Edits to a nanobody against a Sphingomonas TNase-like protein

The target was a TNase-like domain-containing protein from an unclassified Sphingomonas.

Target sequence: MATAAGVASAASTAAAAASALSGGKAVSARFTICGHAKRIDCMVDGDTFWMAGTKIRIADIDTPETHPPRCASEARAGKAATLEMQALLNAGPFTLVPIKRDVDRYGRKLRIVERDGKSLGEALVRTGLARRYGGGKRAPWCRTGWF

Starting nanobody, numbered sequentially along the chain: QVQLVESGGGLVQAGGSLRLSCAASGLTLSDYYMAWFRRAPGKEREFVAAINGLTGVTYYADSVKGRFTISRDHAKNTVSLQMNSLRPEDTAVYYCAAKKVGSVYLYDSPEGYNYWGQGTRVTVSA

Predicted starting complex, target first:
């Protein structure tokens, strides 16, 4: 018997709409690493990704910069953060939770990404590849002698 | 008490394969990066491979990419290193290590690893 799974009748349009909407509704996608093609569902770095053609900044964390990194240790940490967040997002559905400010000065949607009421950004902080961020100046990621 | 016990080392000809295993006790894999490091005679310990037990993301030294595969088994609480296309320069003592996730040290920094096994010797003959 063909169930809704075989047709996926609302999935593509509803997923795009849901990713642009507030939290509460679970969304999912298969995220790649962003390349040269049109960016639909892909990771820019550990705290920035595209979903359904919308650029999203994960508001509660900061990760090492990858384009360009400022040093070798930042490059390695930034690549790791990108891969780890990709894995977290690809592991299943999540919600995009709005914060007071909807869009930053660069036009990125500001969201906290949650699964089962828990921040995936905080999960990345627990790996040591992200730092909690609440606004203000970002601490540098380049360290000597330890990375 | 955390213990890491390596096995699977031995003598193998160049081009051959070995599978190392690391049995972990006293820890939950999802709380740790698990890694393999190696030390050749007269050399410093060098990073080989790591896996984040929480996310399953793997990391490899450039010298072993495409030849070695790290994996984990939550049910057995083990980490394995499949080593293919072995070369004489892979000859070393291989150590399993565990680093608590959330450490400021990156996955390839031996200074960040809290627990170490005794090591298992791998010899690759020409």
């Amino acid at each position: 018997m063909a169930t809704a799974a075989g047709v996926a009748s609302a999935a593509s349009t509803a997923a795009a709409a849901a990713s642009a909407l507030s939290g509460g509704k679970a969304v999912s996608a298969r995220f790649t690493i962003c390349g040269h093609a049109k960016r639909i569902d892909c990771m820019v770095d550990g705290d920035t990704f595209w979903m359904a053609g919308t650029k999203i900044r994960i508001a509660d964390i900061d990760t090492p910069e990858t384009h360009p990194p400022r040093c070798a240790s930042e490059a390695r940490a930034g690549k790791a953060a990108t891969l780890e967040m990709q894995a977290l997002l690809n592991a299943g559905p999540f919600t995009l939770v709005p914060i007071k400010r909807d869009v930053d000065r660069y036009g990125r949607k500001l969201r906290i990404v949650e699964r089962d009421g828990k921040s995936l950004g905080e999960a990345l902080v627990r790996t040591g590849l992200a730092r909690r961020y609440g606004g203000g100046k970002r601490a540098p990621w380049c360290r000597t002698g330890w990375f | 008490q955390v213990q890491l016990v390596e096995s699977g080392g031995g003598l193998v000809q160049a081009g051959g394969s070995l599978r190392l295993s690391c049995a972990a006790s006293g820890l939950t894999l999802s709380d740790y990066y698990m890694a393999w490091f190696r030390r050749a005679p007269g050399k410093e310990r060098e990073f080989v491979a790591a896996i984040n037990g929480l996310t399953g993301v793997t990391y490899y030294a450039d010298s072993v990419k495409g030849r070695f595969t790290i994996s984990r088994d939550h049910a057995k609480n083990t980490v394995s290193l499949q080593m293919n296309s072995l070369r004489p320069e892979d000859t070393a003592v291989y150590y399993c290590a565990a680093k608590k996730v959330g450490s400021v040290y990156l996955y390839d920094s031996p200074e960040g690893y809290n627990y170490w096994g005794q090591g298992t010797r791998v010899t690759v003959s020409a």

All structures and binding effects described here were predicted by computation, not measured.

Step 1 made V101W in the binder's CDR3, and predicted binding improved. Valine had only grazed target R126 and T127, whereas tryptophan packed against both, probably because its broad ring reached a surface that valine could not cover. This variant became the parent, the design on which further edits were made.

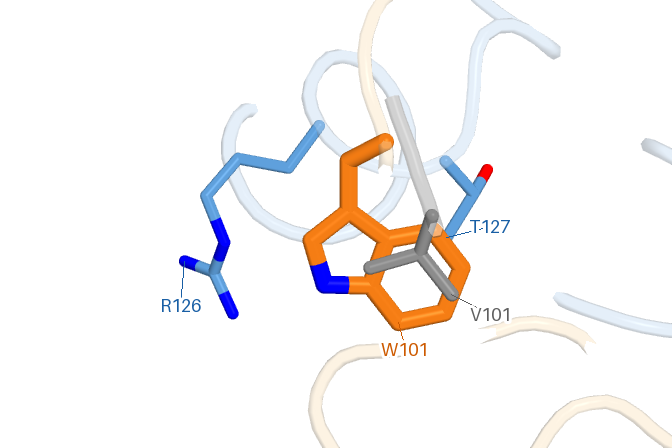
V101W beside target R126 and T127, with the old side chain gray, the new one orange and target residues blue. Throughout, dashed lines are the polar contacts of just the one model drawn; a bond that most other predictions lack is treated as absent in the text.

Step 2 made V57Y in CDR2, and the variant was predicted to bind far less avidly than the parent. Tyrosine kept valine's contacts with target L83 and E84 and added A87, but binder T55 stopped packing against E84. The larger ring may have disturbed the neighboring loop residues. The edit was dropped.

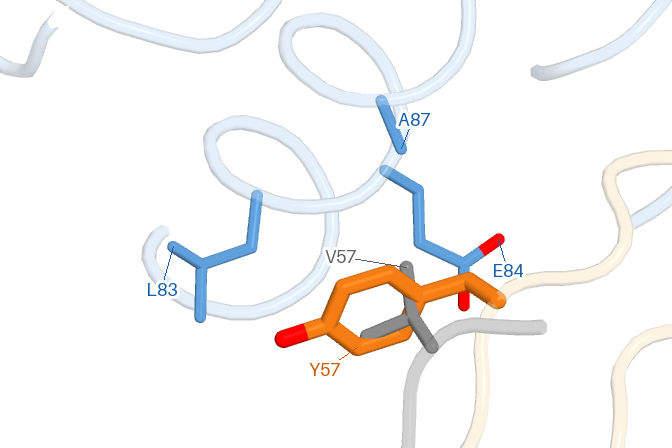
V57Y with target L83, E84 and A87.

Following V104R in CDR3 at step 3, predicted binding was enhanced. Arginine lay against target W146, as valine had, and gained a hydrogen bond to F147. That bond joined two backbones, so the side chain may have helped by positioning the loop. The edit was carried forward.

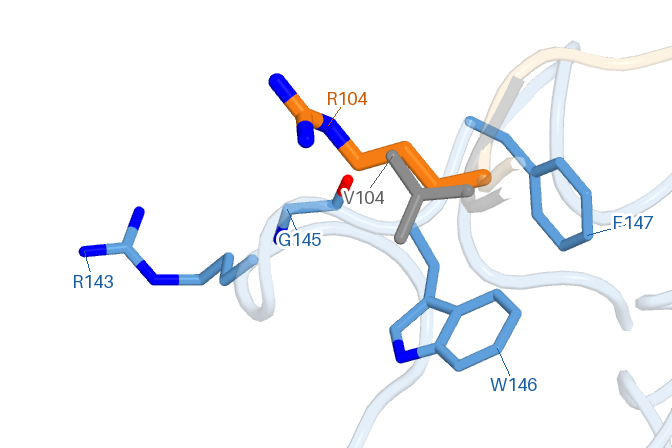
V104R with target R143, G145, W146 and F147.

Step 4 gave the CDR3 mutant L106E; computed binding was greatly diminished. Leucine had nestled against target R76, A77 and F147. Glutamate traded this for a salt bridge to R76, while binder T55 and G102 lost hydrogen bonds and Y107 left target A80. A charge pair apparently could not replace nonpolar packing, and leucine stayed.

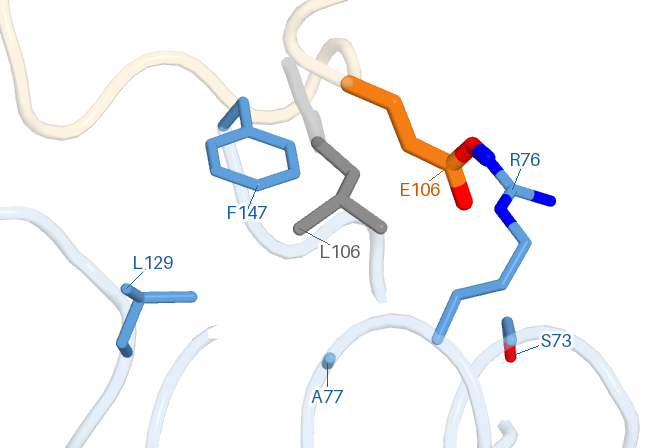
L106E with target residues including R76, A77 and F147.

When N52H and L54F were modeled together in CDR2 at step 5, the complex was strongly destabilized. N52 had packed against target E84 and hydrogen-bonded to it, while L54 had no lasting contact. The variant could not be placed reliably on the target, and neither edit could be blamed alone. Both were discarded.

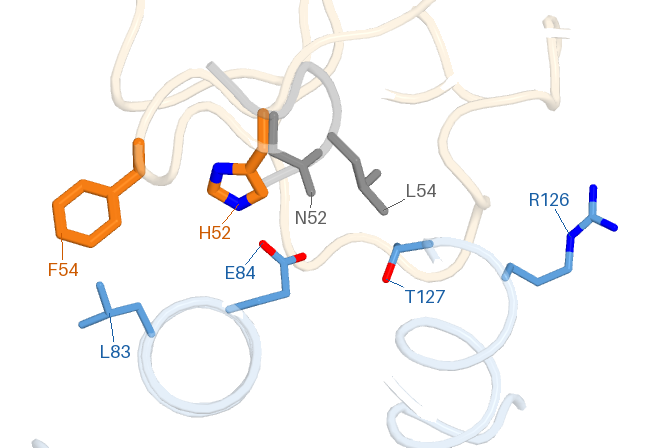
N52H and L54F with target L83, E84, R126 and T127.

With N52Y and W101T at step 6, binding was expected to be comparable to the parent's. Y52 packed against target E84 and T127, but binder positions 52 and 33 both lost hydrogen bonds to E84. T101 rested against T127 and hydrogen-bonded to the backbone of target R126. Gains may have offset losses, and the parent was retained.

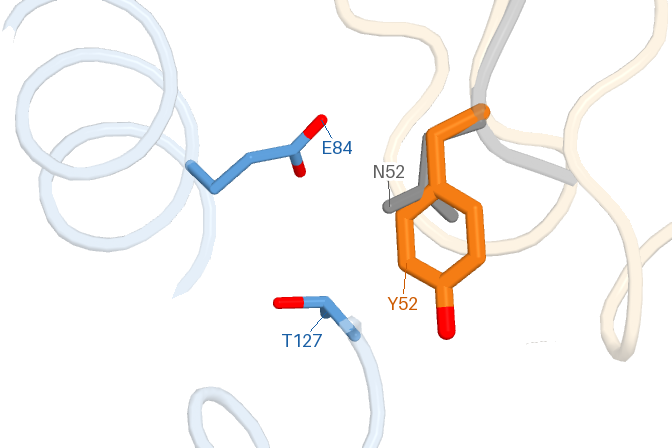
N52Y with target E84 and T127.

Under V57K and R104Q at step 7, predicted binding was severely impaired. The pair replaced the valine against target L83 and E84 and the arginine against W146 and F147. No dependable binding arrangement emerged, so the contacts could not explain the loss. Neither edit was kept.

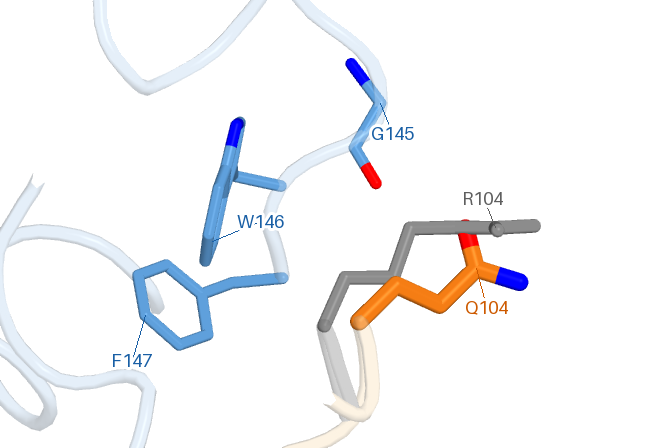
R104Q, overlaid on the parent's pose, with target G145, W146 and F147.

Step 8 combined R104F and N114K in CDR3, and the variant was predicted to bind less avidly than the parent. Phenylalanine still met target W146, but the backbone bond to F147 disappeared, as did binder Y107's contact with target A80. Position 114 made no stable contact before or after, though an indirect effect remained possible. The pair was dropped.

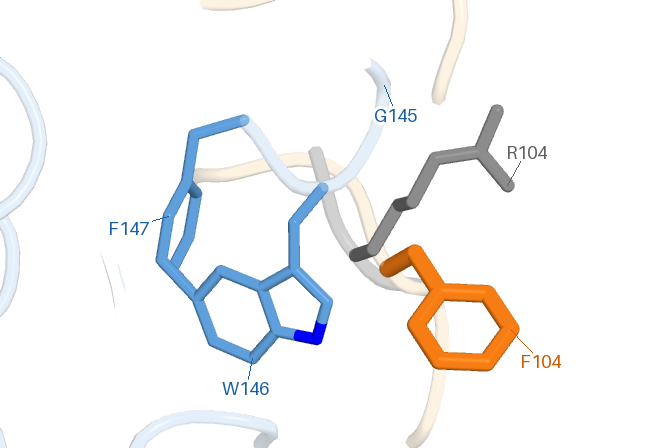
R104F with target G145, W146 and F147.

Following V57Y and R104S at step 9, computed binding was sharply reduced. Serine preserved the contacts with target W146 and F147, and tyrosine again reached A87. Binder Y59 gained packing against target E84, but T55 and G102 lost their hydrogen bonds and Y107 its packing. Step 2 suggested that V57Y could account for the decline, leaving serine's effect unknown. The parent stood.

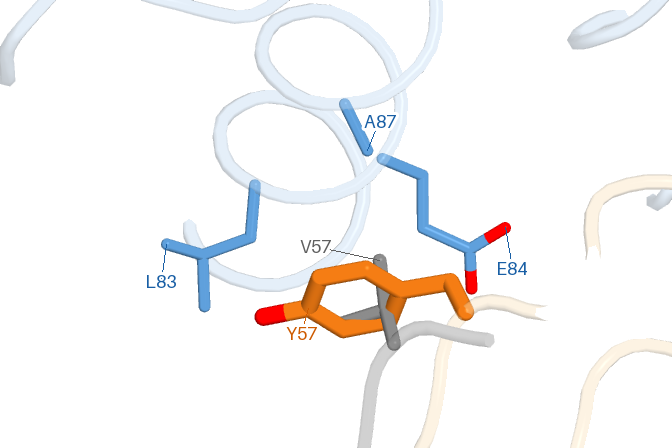
V57Y beside target L83, E84 and A87.

Step 10 gave mutant L106R; predicted binding was greatly diminished. Arginine held no persistent contact in place of leucine's with target R76, A77 and F147, and the binder docked differently. Since both charges had now fared badly here, loss of hydrophobic fit seemed a better explanation than repulsion from R76 alone. Leucine was kept.

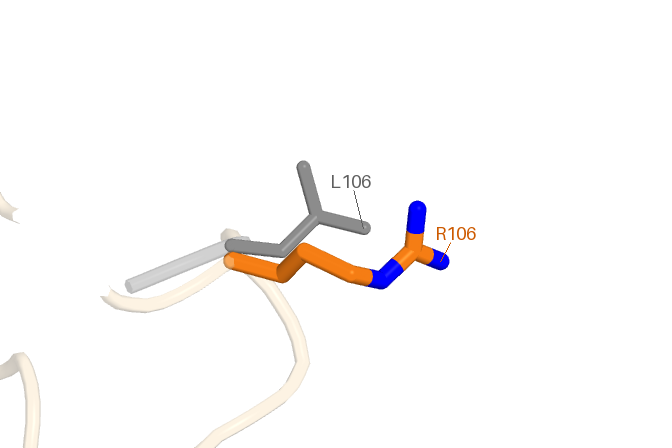
L106R, with the parent binder superimposed on the variant's pose.

When N52H and T55M were modeled in CDR2 at step 11, the complex was strongly destabilized. Both original residues had hydrogen-bonded to target E84, and T55 had also touched L88. Methionine lacks threonine's hydroxyl, which may have mattered, but the variant's placement was too uncertain to tell. Both edits were set aside.

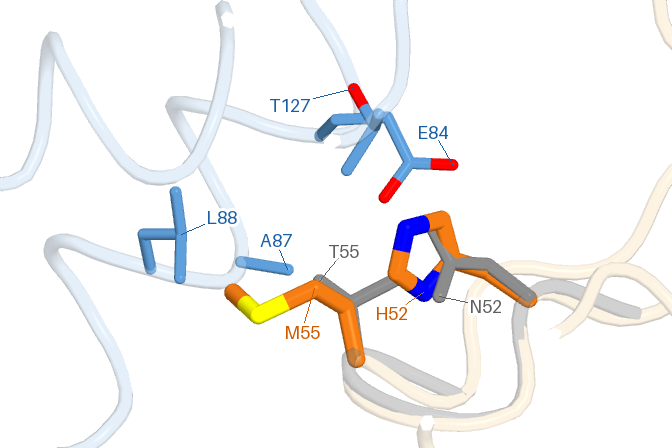
T55M and N52H, overlaid on the parent's pose, with target E84, A87, L88 and T127.

With N52D and G102R at step 12, binding was expected to be far poorer. Aspartate would put a negative charge beside target E84, while arginine replaced a CDR3 glycine whose flexibility may have enabled its backbone bond to target R126. Without a trustworthy model of the complex, both explanations remained conjecture. The parent was unchanged.

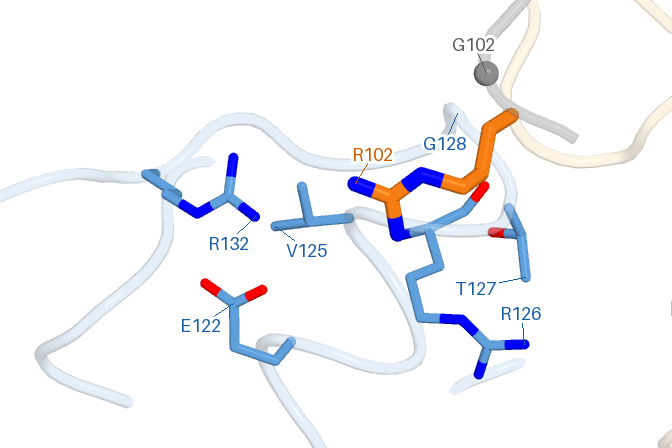
G102R, overlaid on the parent's pose, with target residues including V125, R126, T127 and G128.

Under Y107T in CDR3 at step 13, predicted binding was impaired. Tyrosine had covered target A80, which threonine was probably too short to reach. Target F147 gained packing from binder Y105 and a backbone bond with binder L106, but these evidently did not compensate. Tyrosine stayed.

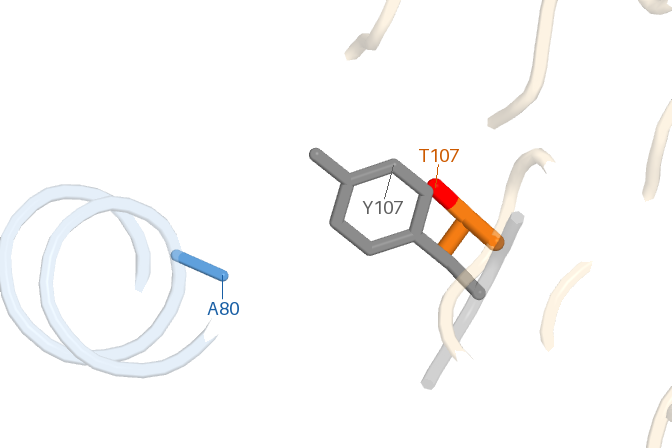
Y107T with target A80.

Step 14 combined W101Y and Y105F in CDR3, and the variant was predicted to bind more avidly than the parent. Y101 packed against target R126 and T127 as tryptophan had, and position 105 still only brushed F147. Binder Y33 lost its hydrogen bond to target E84. These contacts did not explain the gain, and neither edit could be credited alone. Both entered the new parent.

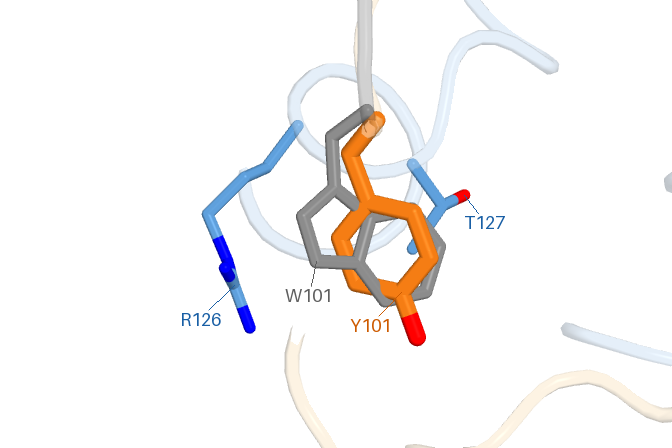
W101Y with target R126 and T127.

Following T55R and R104N at step 15, modeled binding was sharply reduced. R55 exchanged threonine's hydrogen bond and packing at target E84 and L88 for contacts with A87 and A91, close to the like-charged target R115. R104 had by now engaged target G145 through packing and a hydrogen bond, besides W146 and F147, whereas N104 only skimmed the latter two. The binder shifted, its L106 left F147, and its K65 approached target K79. Lost bonds and repulsion plausibly both contributed, and the pair was rejected.

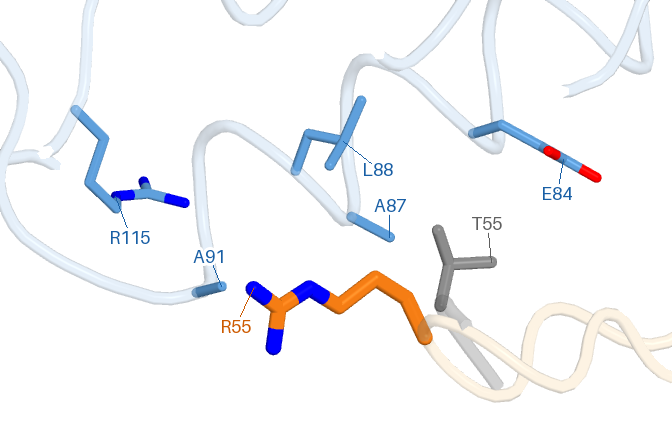
T55R with target E84, A87, L88, A91 and R115.

Step 16 gave mutant N52K; predicted binding was greatly diminished. Lysine could in principle pair with target E84, asparagine's hydrogen-bond partner, yet no credible complex formed. Complementary charge was apparently not enough at this position, and asparagine was retained.

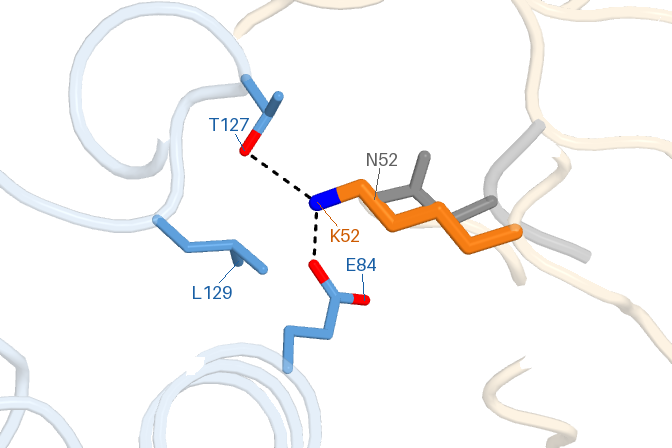
N52K with target E84, T127 and L129.

The best design was the parent from step 14, which differed from the start by V101Y, V104R and Y105F. It was predicted to bind far better than the starting nanobody, with a confidently modeled interface.

Final sequence: QVQLVESGGGLVQAGGSLRLSCAASGLTLSDYYMAWFRRAPGKEREFVAAINGLTGVTYYADSVKGRFTISRDHAKNTVSLQMNSLRPEDTAVYYCAAKKYGSRFLYDSPEGYNYWGQGTRVTVSA

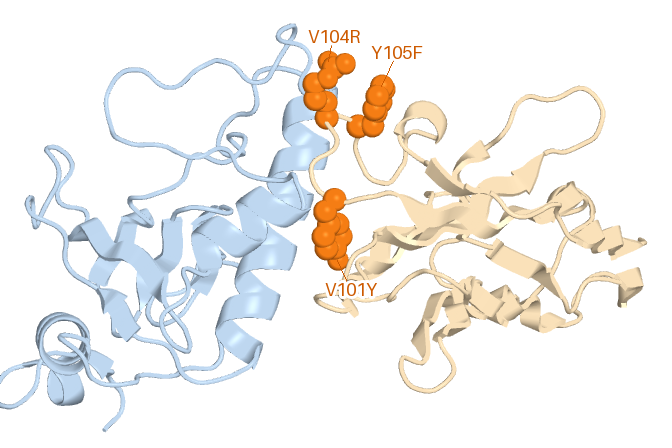
The whole final complex, with the target pale blue, the binder pale orange and the side chains changed from the start as orange spheres.

The predictions favored a binder that surrounded the target's helical E84 with neutral hydrogen-bond donors, N52, T55 and Y59, and set a compact V57 against target L83. In CDR3 they favored an aromatic residue at 101 against target R126 and T127, arginine at 104 along the target's G145 to F147 tail, leucine at 106 against R76, A77 and F147, and tyrosine at 107 over A80. The best model also held G102's backbone bond to target R126 and salt bridges from binder D31 to R126 and binder D108 to R76, though neither aspartate was ever edited.

The clearest things to avoid, according to the predictions, were charge at binder position 106, lysine at 52, a bulky tyrosine at 57 and the shorter threonine at 107. Replacements of T55, G102 and R104 also fared poorly, but only paired edits tested them, and the tolerance of tyrosine at 52 was likewise seen only in a pair. New contacts tended to help when they added to the existing hydrogen bonds and packing, and not when they displaced them.